The site on DNA polymerase III subunit chi from Alphaproteobacteria posed a mixed chemical problem. Aromatic rings, prolines and a methionine lay among charged side chains and the polar backbone of loops, so a binder had to cover greasy surface without stranding polar groups away from water. The starting design was a helical minibinder of 71 residues.

Target sequence: MSEVRFYHLTRTSLDSALYGILEKAVGQGMRTVVDAGSPERAEQLSAQLWTVQPSGFLPHGTAKDGMPERQPIYIGENSENLNGATLLVMLGGQAPPDPEAFSLCCLVFEDRDADAVVLARKSWKSLKEAGGFLSYWQQGENGGWQKTA

Starting binder: QLTEEEIEKIREKKRFVYKMFLKLEDNGPKNPEIFKKYKKKALEALDILIELSDEYSEKLNKIKKEIEEIR

Backbone model:
Amino acid sequence: MSEVRFYHLTRTSLDSALYGILEKAVGQGMRTVVDAGSPERAEQLSAQLWTVQPSGFLPHGTAKDGMPERQPIYIGENSENLNGATLLVMLGGQAPPDPEAFSLCCLVFEDRDADAVVLARKSWKSLKEAGGFLSYWQQGENGGWQKTA
Amino acid sequence: QLTEEEIEKIREKKRFVYKMFLKLEDNGPKNPEIFKKYKKKALEALDILIELSDEYSEKLNKIKKEIEEIR
């Protein structure tokens, strides 16, 4: 049964936290889909990921870049697995539509985004009632992740 | 302390480097003249990125070395 991790951001920005998650996934050999919810949001997130670490280089693509099957990270308008991903990242507290289609799903949401927090709580309840394998992670004082449920 | 212009330049050059890398994988064996052109453009953009990074970047220098060694 695939794990669904809830990443509650309390100390860092979405783009910084997401960069770290994606960089770690690449280091572990995991290909990733990020569901940005729309083509416009996918392009915005891609632009942020190219620059959030000025000295870094995190290869990824969007629909505009083409060749999805070649992307180690694909930032899409939905959760369709176009690049052979084993990791799905959902934003804004939205539950993955089919968590079993991936080995691991991460729901990343910002504490200061009240709508995302509300949606994340609803997603947790819905997935738990469906018998999901869930875990909840919060940022510690150093910005690292600590499992709290 | 990067300016907004420098940030945009970084974004533009990183996207360009990645685009050139993908083109090198697609066209290198089939068109040596285009390969040489793309390789040169990618390395020039990487030099700009490395200079804009105030400090040594292991990641960017590793990528530069990888591109230098493509065929």

Nothing was measured in a laboratory: every structure and outcome was computed. Each variant was made from, and compared with, the best design up to that point, called the baseline.

K59Y left the binder's predicted hold on the target much looser. In the binder's third helix, the lysine had rested against target F57, and the tyrosine reached target P59 as well, while binder Y18 also met target F57. However, binder S57 and L60 both came away from target S55, breaking a hydrogen bond to its backbone. The bulky ring may have gained its contacts by shifting the binder along this target loop.

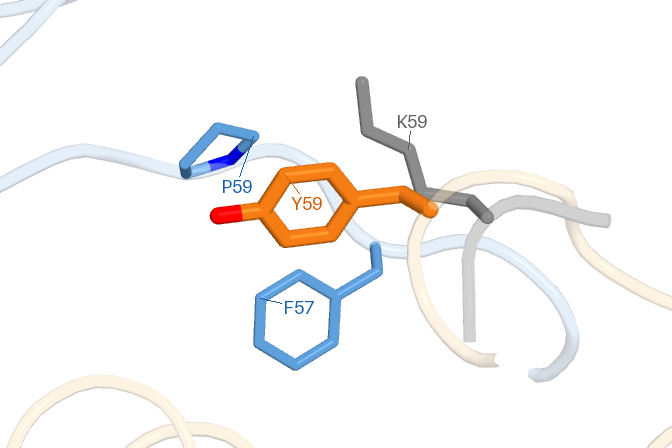
K59Y beside target F57 and P59, with the old binder laid onto the new pose, the old side chain gray, the new one orange and target residues blue. These views use one predicted model apiece and draw its polar contacts as dashes; the text goes by what most predictions agree on, which may be fewer bonds.

With K14R+E25D, the modelled grip weakened greatly. In the first helix, binder K14 had lain against target W50 and F57 and hydrogen-bonded to the backbone of target W50, Q53, P54 and G56, while binder E25 formed a salt bridge with target R70. The variant could not be placed reliably. Arginine may have been too broad for that backbone pocket, or aspartate too short for the bridge, but the two effects could not be separated.

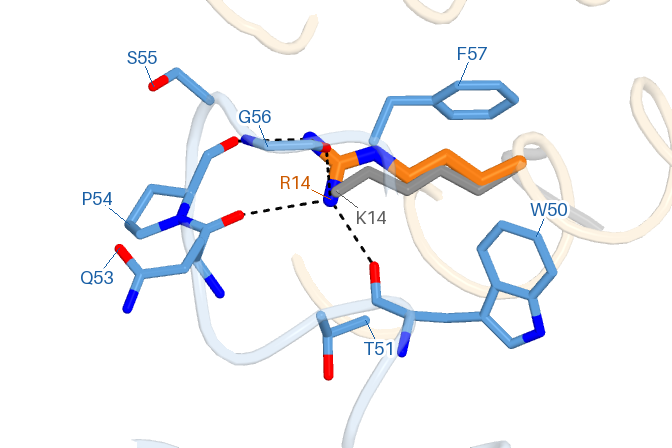
K14R among target W50, Q53, P54, G56 and F57.

For Y18N, predicted affinity improved, and the variant became the baseline. The first-helix tyrosine had touched target W50, P59, H60 and Q71, hydrogen-bonding to the last. Asparagine kept that bond and the contacts with W50 and P59, and added a bond to the backbone of H60. Binder L22 also reached target R70. A compact amide, able to both donate and accept hydrogen bonds, probably suited this partly polar spot better than the large ring.

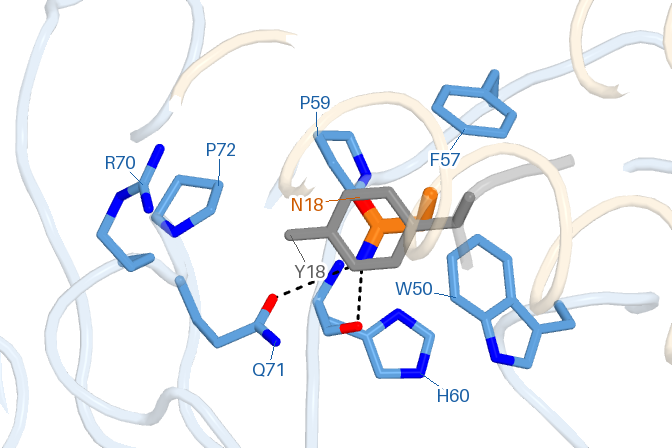
Y18N with target W50, P59, H60 and Q71.

S53I was predicted to reduce affinity sharply. The serine, in a binder loop, had only grazed target S55, whereas isoleucine lay against both target P54 and S55. In exchange, binder S57 lost its contact and hydrogen bond with target S55, and binder K59 left target F57. The branched side chain may have wedged the two loops apart.

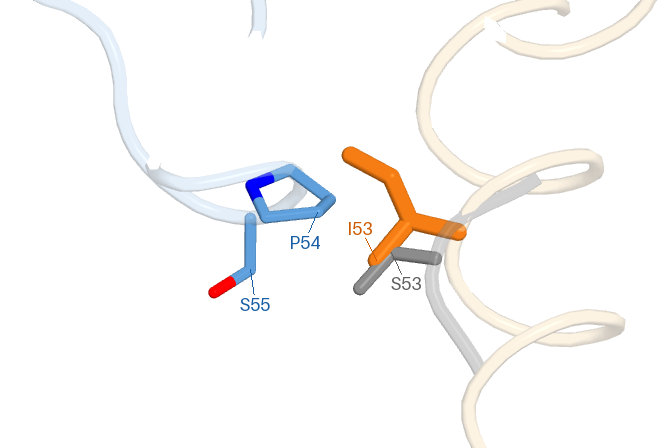
S53I next to target P54 and S55.

L22D was strongly affinity-reducing in the prediction. This first-helix leucine had leaned on target M67 and R70, and with aspartate no dependable arrangement of the complex emerged. Although an acid can pair with arginine, the position seemed to call for nonpolar contact with the methionine and the arginine's carbon chain.

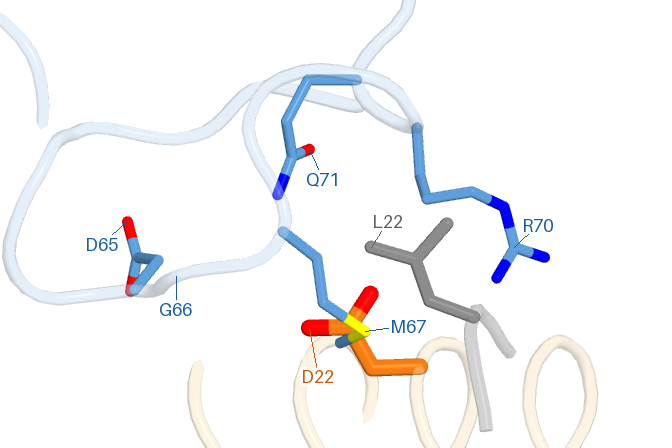
L22D laid onto the earlier design's pose, near target D65, M67 and R70.

K14L made the expected hold far looser. Leucine still touched target W50 and F57 but could make none of the lysine's hydrogen bonds to the target backbone. Binder L2 left target P54, and binder S57 left target S55. New bonds from binder R11 and Y56 to target T51, and contact between that tyrosine and target P54, did not compensate. The lysine's charged tip thus appeared to supply something that hydrocarbon alone could not.

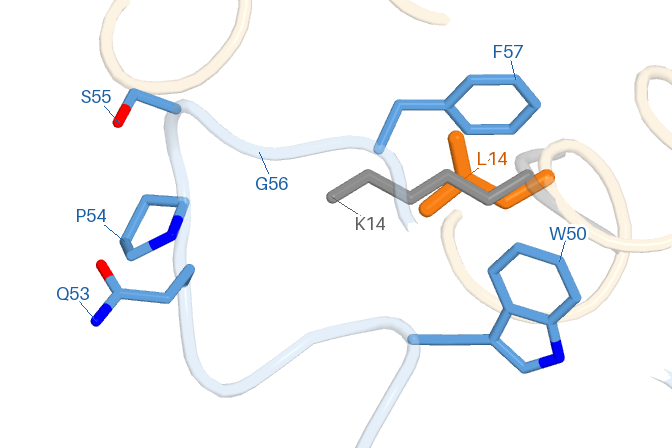
K14L with target W50, Q53, P54, G56 and F57.

The edit I10W loosened the computed grip severely. The first-helix isoleucine had only brushed target W50, T51 and P54, and the tryptophan variant had no trustworthy placement. Light contact need not mean spare room: the indole may have crowded the target or disturbed the binder's own fold.

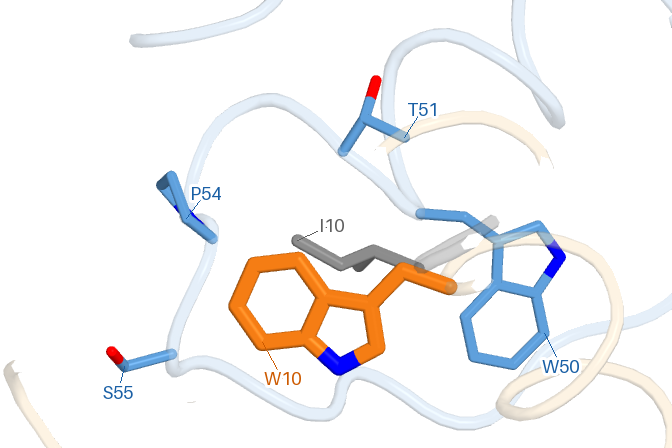
I10W near target W50, T51 and P54.

For K14Y, predicted affinity was badly compromised. Where lysine had bonded to the target backbone beside target W50 and F57, tyrosine left the binding geometry unresolved. A rigid ring with a single hydroxyl presumably could not replace a slender chain whose ammonium group reaches several carbonyls.

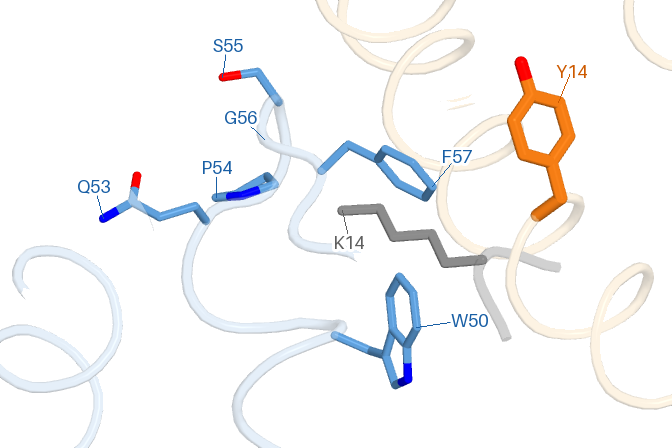
K14Y among target W50, Q53, P54, G56 and F57.

S57T+K59H was predicted to lower affinity. Histidine kept the lysine's contact with target F57, bonded to its backbone and touched target G56. In the binder loop, however, threonine lost the serine's bond to target S55 and found no lasting partner. Binder L60 also left target F57, and binder R11 lost its backbone bond to target A47. The losses apparently outweighed the gains, though neither edit could be blamed alone.

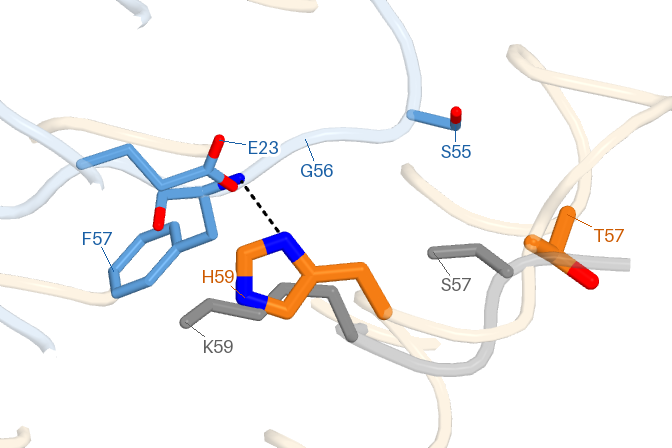
S57T+K59H with target S55, G56 and F57.

K23L was computed to be affinity-enhancing and joined Y18N in the baseline. The first-helix lysine had made no persistent contact with the target. Leucine settled against target M67, and binder D26 gained contact with target R70. The edit probably extended the nonpolar cover that binder L22 already gave the methionine.

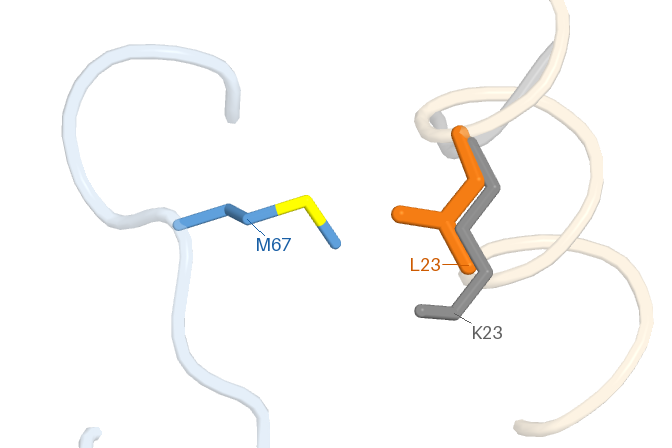
K23L beside target M67.

R11K left the predicted hold about as it was and was not carried forward. Both side chains lay against target A47 and W50 from the first helix, and the only addition was a contact between binder S53 and target S55. Either long, basic residue seemed able to supply the packing here.

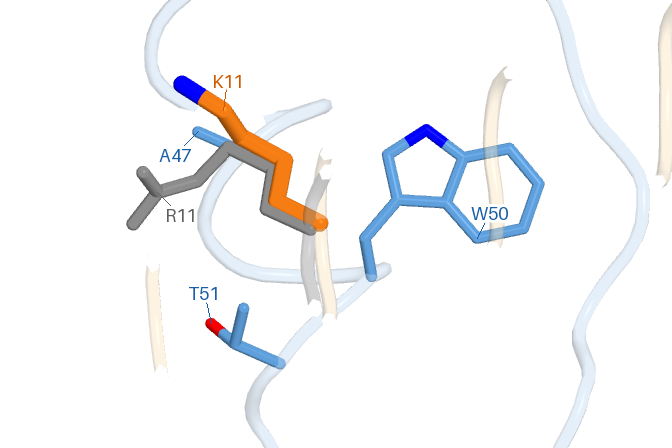
R11K with target A47, W50 and T51.

With K14Q+N18H, the modelled grip became much weaker. The edits replaced both the lysine bonded to the backbone around target P54 and the asparagine bonded to target H60 and Q71, and no reliable complex resulted. Earlier variants made loss of the lysine a likely cause, but the histidine's share remained unknown.

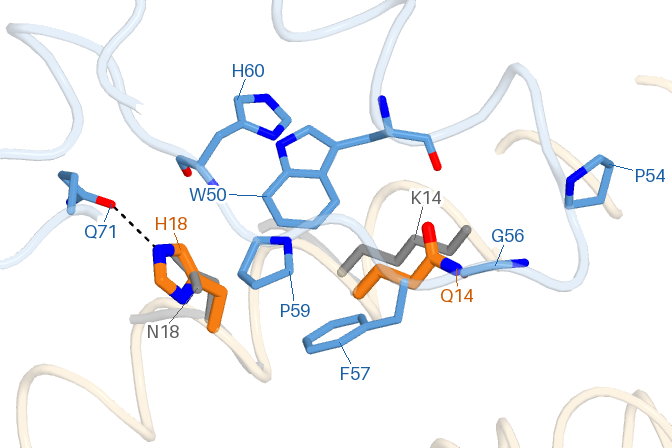
K14Q+N18H with target W50, P54, F57, H60 and Q71.

For G28L+I63R, expected affinity improved, and both edits entered the baseline. Binder position 28, in a loop, had no stable target contact before or after. In the third helix, arginine lay against target F57 as isoleucine had. Binder S53 gained contact with target S55, while binder D26 lost its packing against target R70. These contacts did not explain the gain. Attraction between a cation and an aromatic ring, or a less flexible loop, was plausible, but neither edit was tried alone.

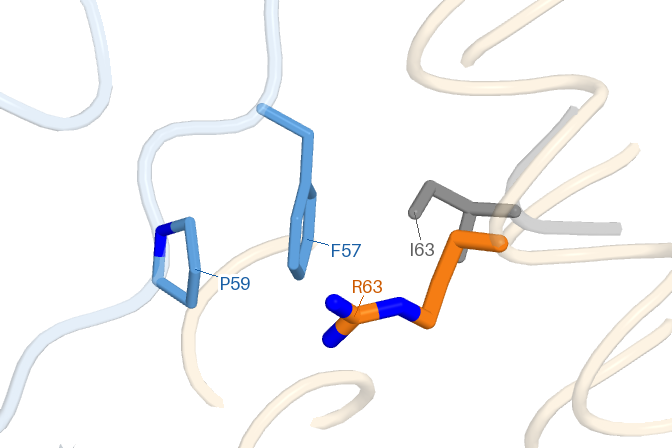
I63R beside target F57 and P59.

N18Y was predicted to reduce affinity. The restored tyrosine touched target W50, F57, P59, H60 and Q71 and kept the hydrogen bond to Q71, but the bond to the H60 backbone disappeared, and binder L23 left target M67. In this later background too, a well-placed amide appeared to be worth more than broader contact.

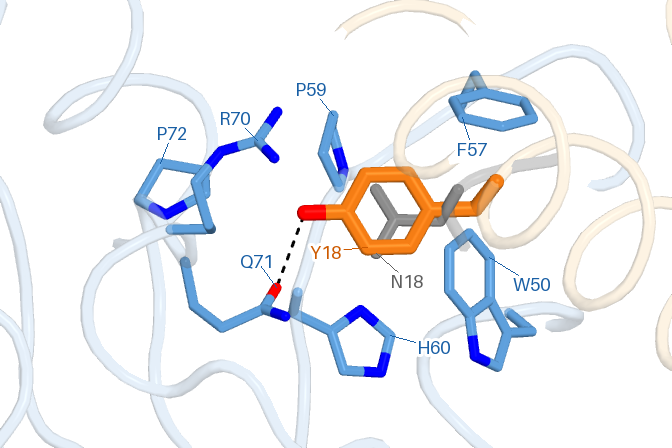
N18Y with target W50, F57, P59, H60 and Q71.

L2F+E55L was modelled as strongly affinity-reducing. Near the binder's N terminus, phenylalanine touched target P54 just as leucine had. In the loop before the third helix, replacing binder E55 removed a hydrogen bond to target S55. Binder S57 also lost its bond and contact with that serine, and binder K59 left target G56. Either edit might have unseated the binder loop.

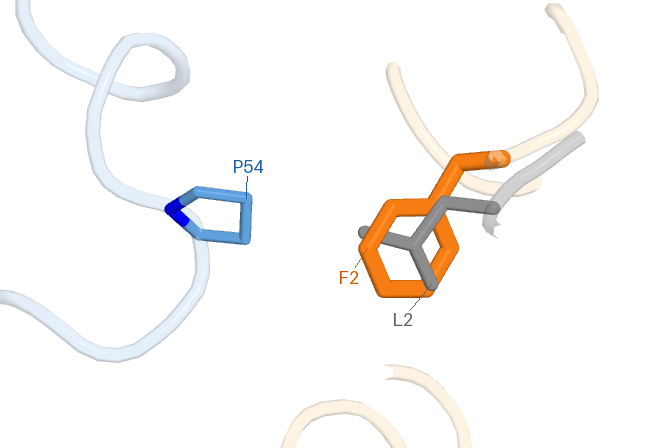
L2F next to target P54.

E51K+E55V left the computed hold essentially unchanged, so the baseline stayed. Binder position 51, in the second helix, made no consistent target contact with either charge. Valine gave up the glutamate's hydrogen bond and only skimmed target S55, while binder R15 shifted its packing from target W50 to D65. The bond from binder E55 therefore looked dispensable, unless the accompanying edit masked its loss.

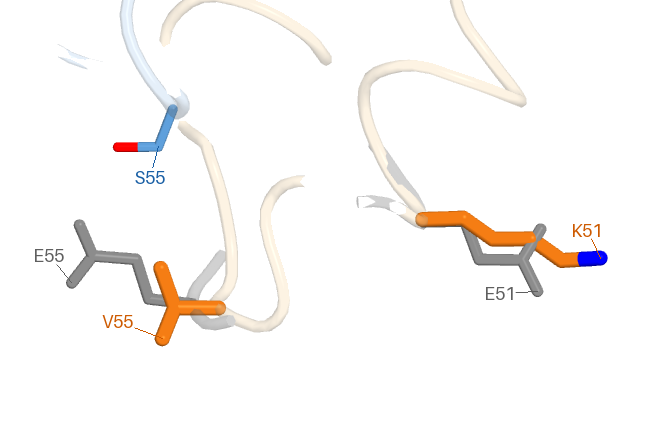
E51K+E55V with target S55.

The best design overall carried Y18N+K23L+G28L+I63R. It was predicted to bind far better than the starting design, and its interface was modelled with confidence.

Final binder: QLTEEEIEKIREKKRFVNKMFLLLEDNLPKNPEIFKKYKKKALEALDILIELSDEYSEKLNKRKKEIEEIR

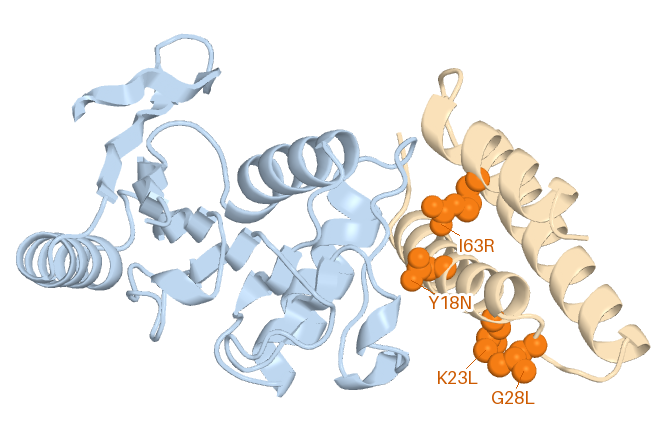
The whole final complex, with the target pale blue, the binder pale orange and side chains that differ from the start as orange spheres.

The predictions favored a binder that hydrogen-bonded to the target's backbone while covering target W50 and F57. Lysine at binder position 14 did both, and every variant that replaced it fared far worse. Position 18 favored asparagine over tyrosine for bonding to target H60 and Q71. Serine at binder position 57 held the backbone of target S55, and each variant seen to lose that bond fell behind.

Around these bonds, the predictions favored leucines at binder positions 22 and 23 against target M67. Binder V17, K59, L60 and R63 surrounded target F57, although the arginine was supported only together with G28L. Binder position 11 accepted arginine or lysine, and salt bridges ran from binder R15 to target E43 and D65 and from binder D26 to target R70. The predictions disfavored an acid at binder position 22 and the bulkier side chains tried at 10, 53 and 59, especially where extra contact came at the cost of a hydrogen bond to the target's backbone.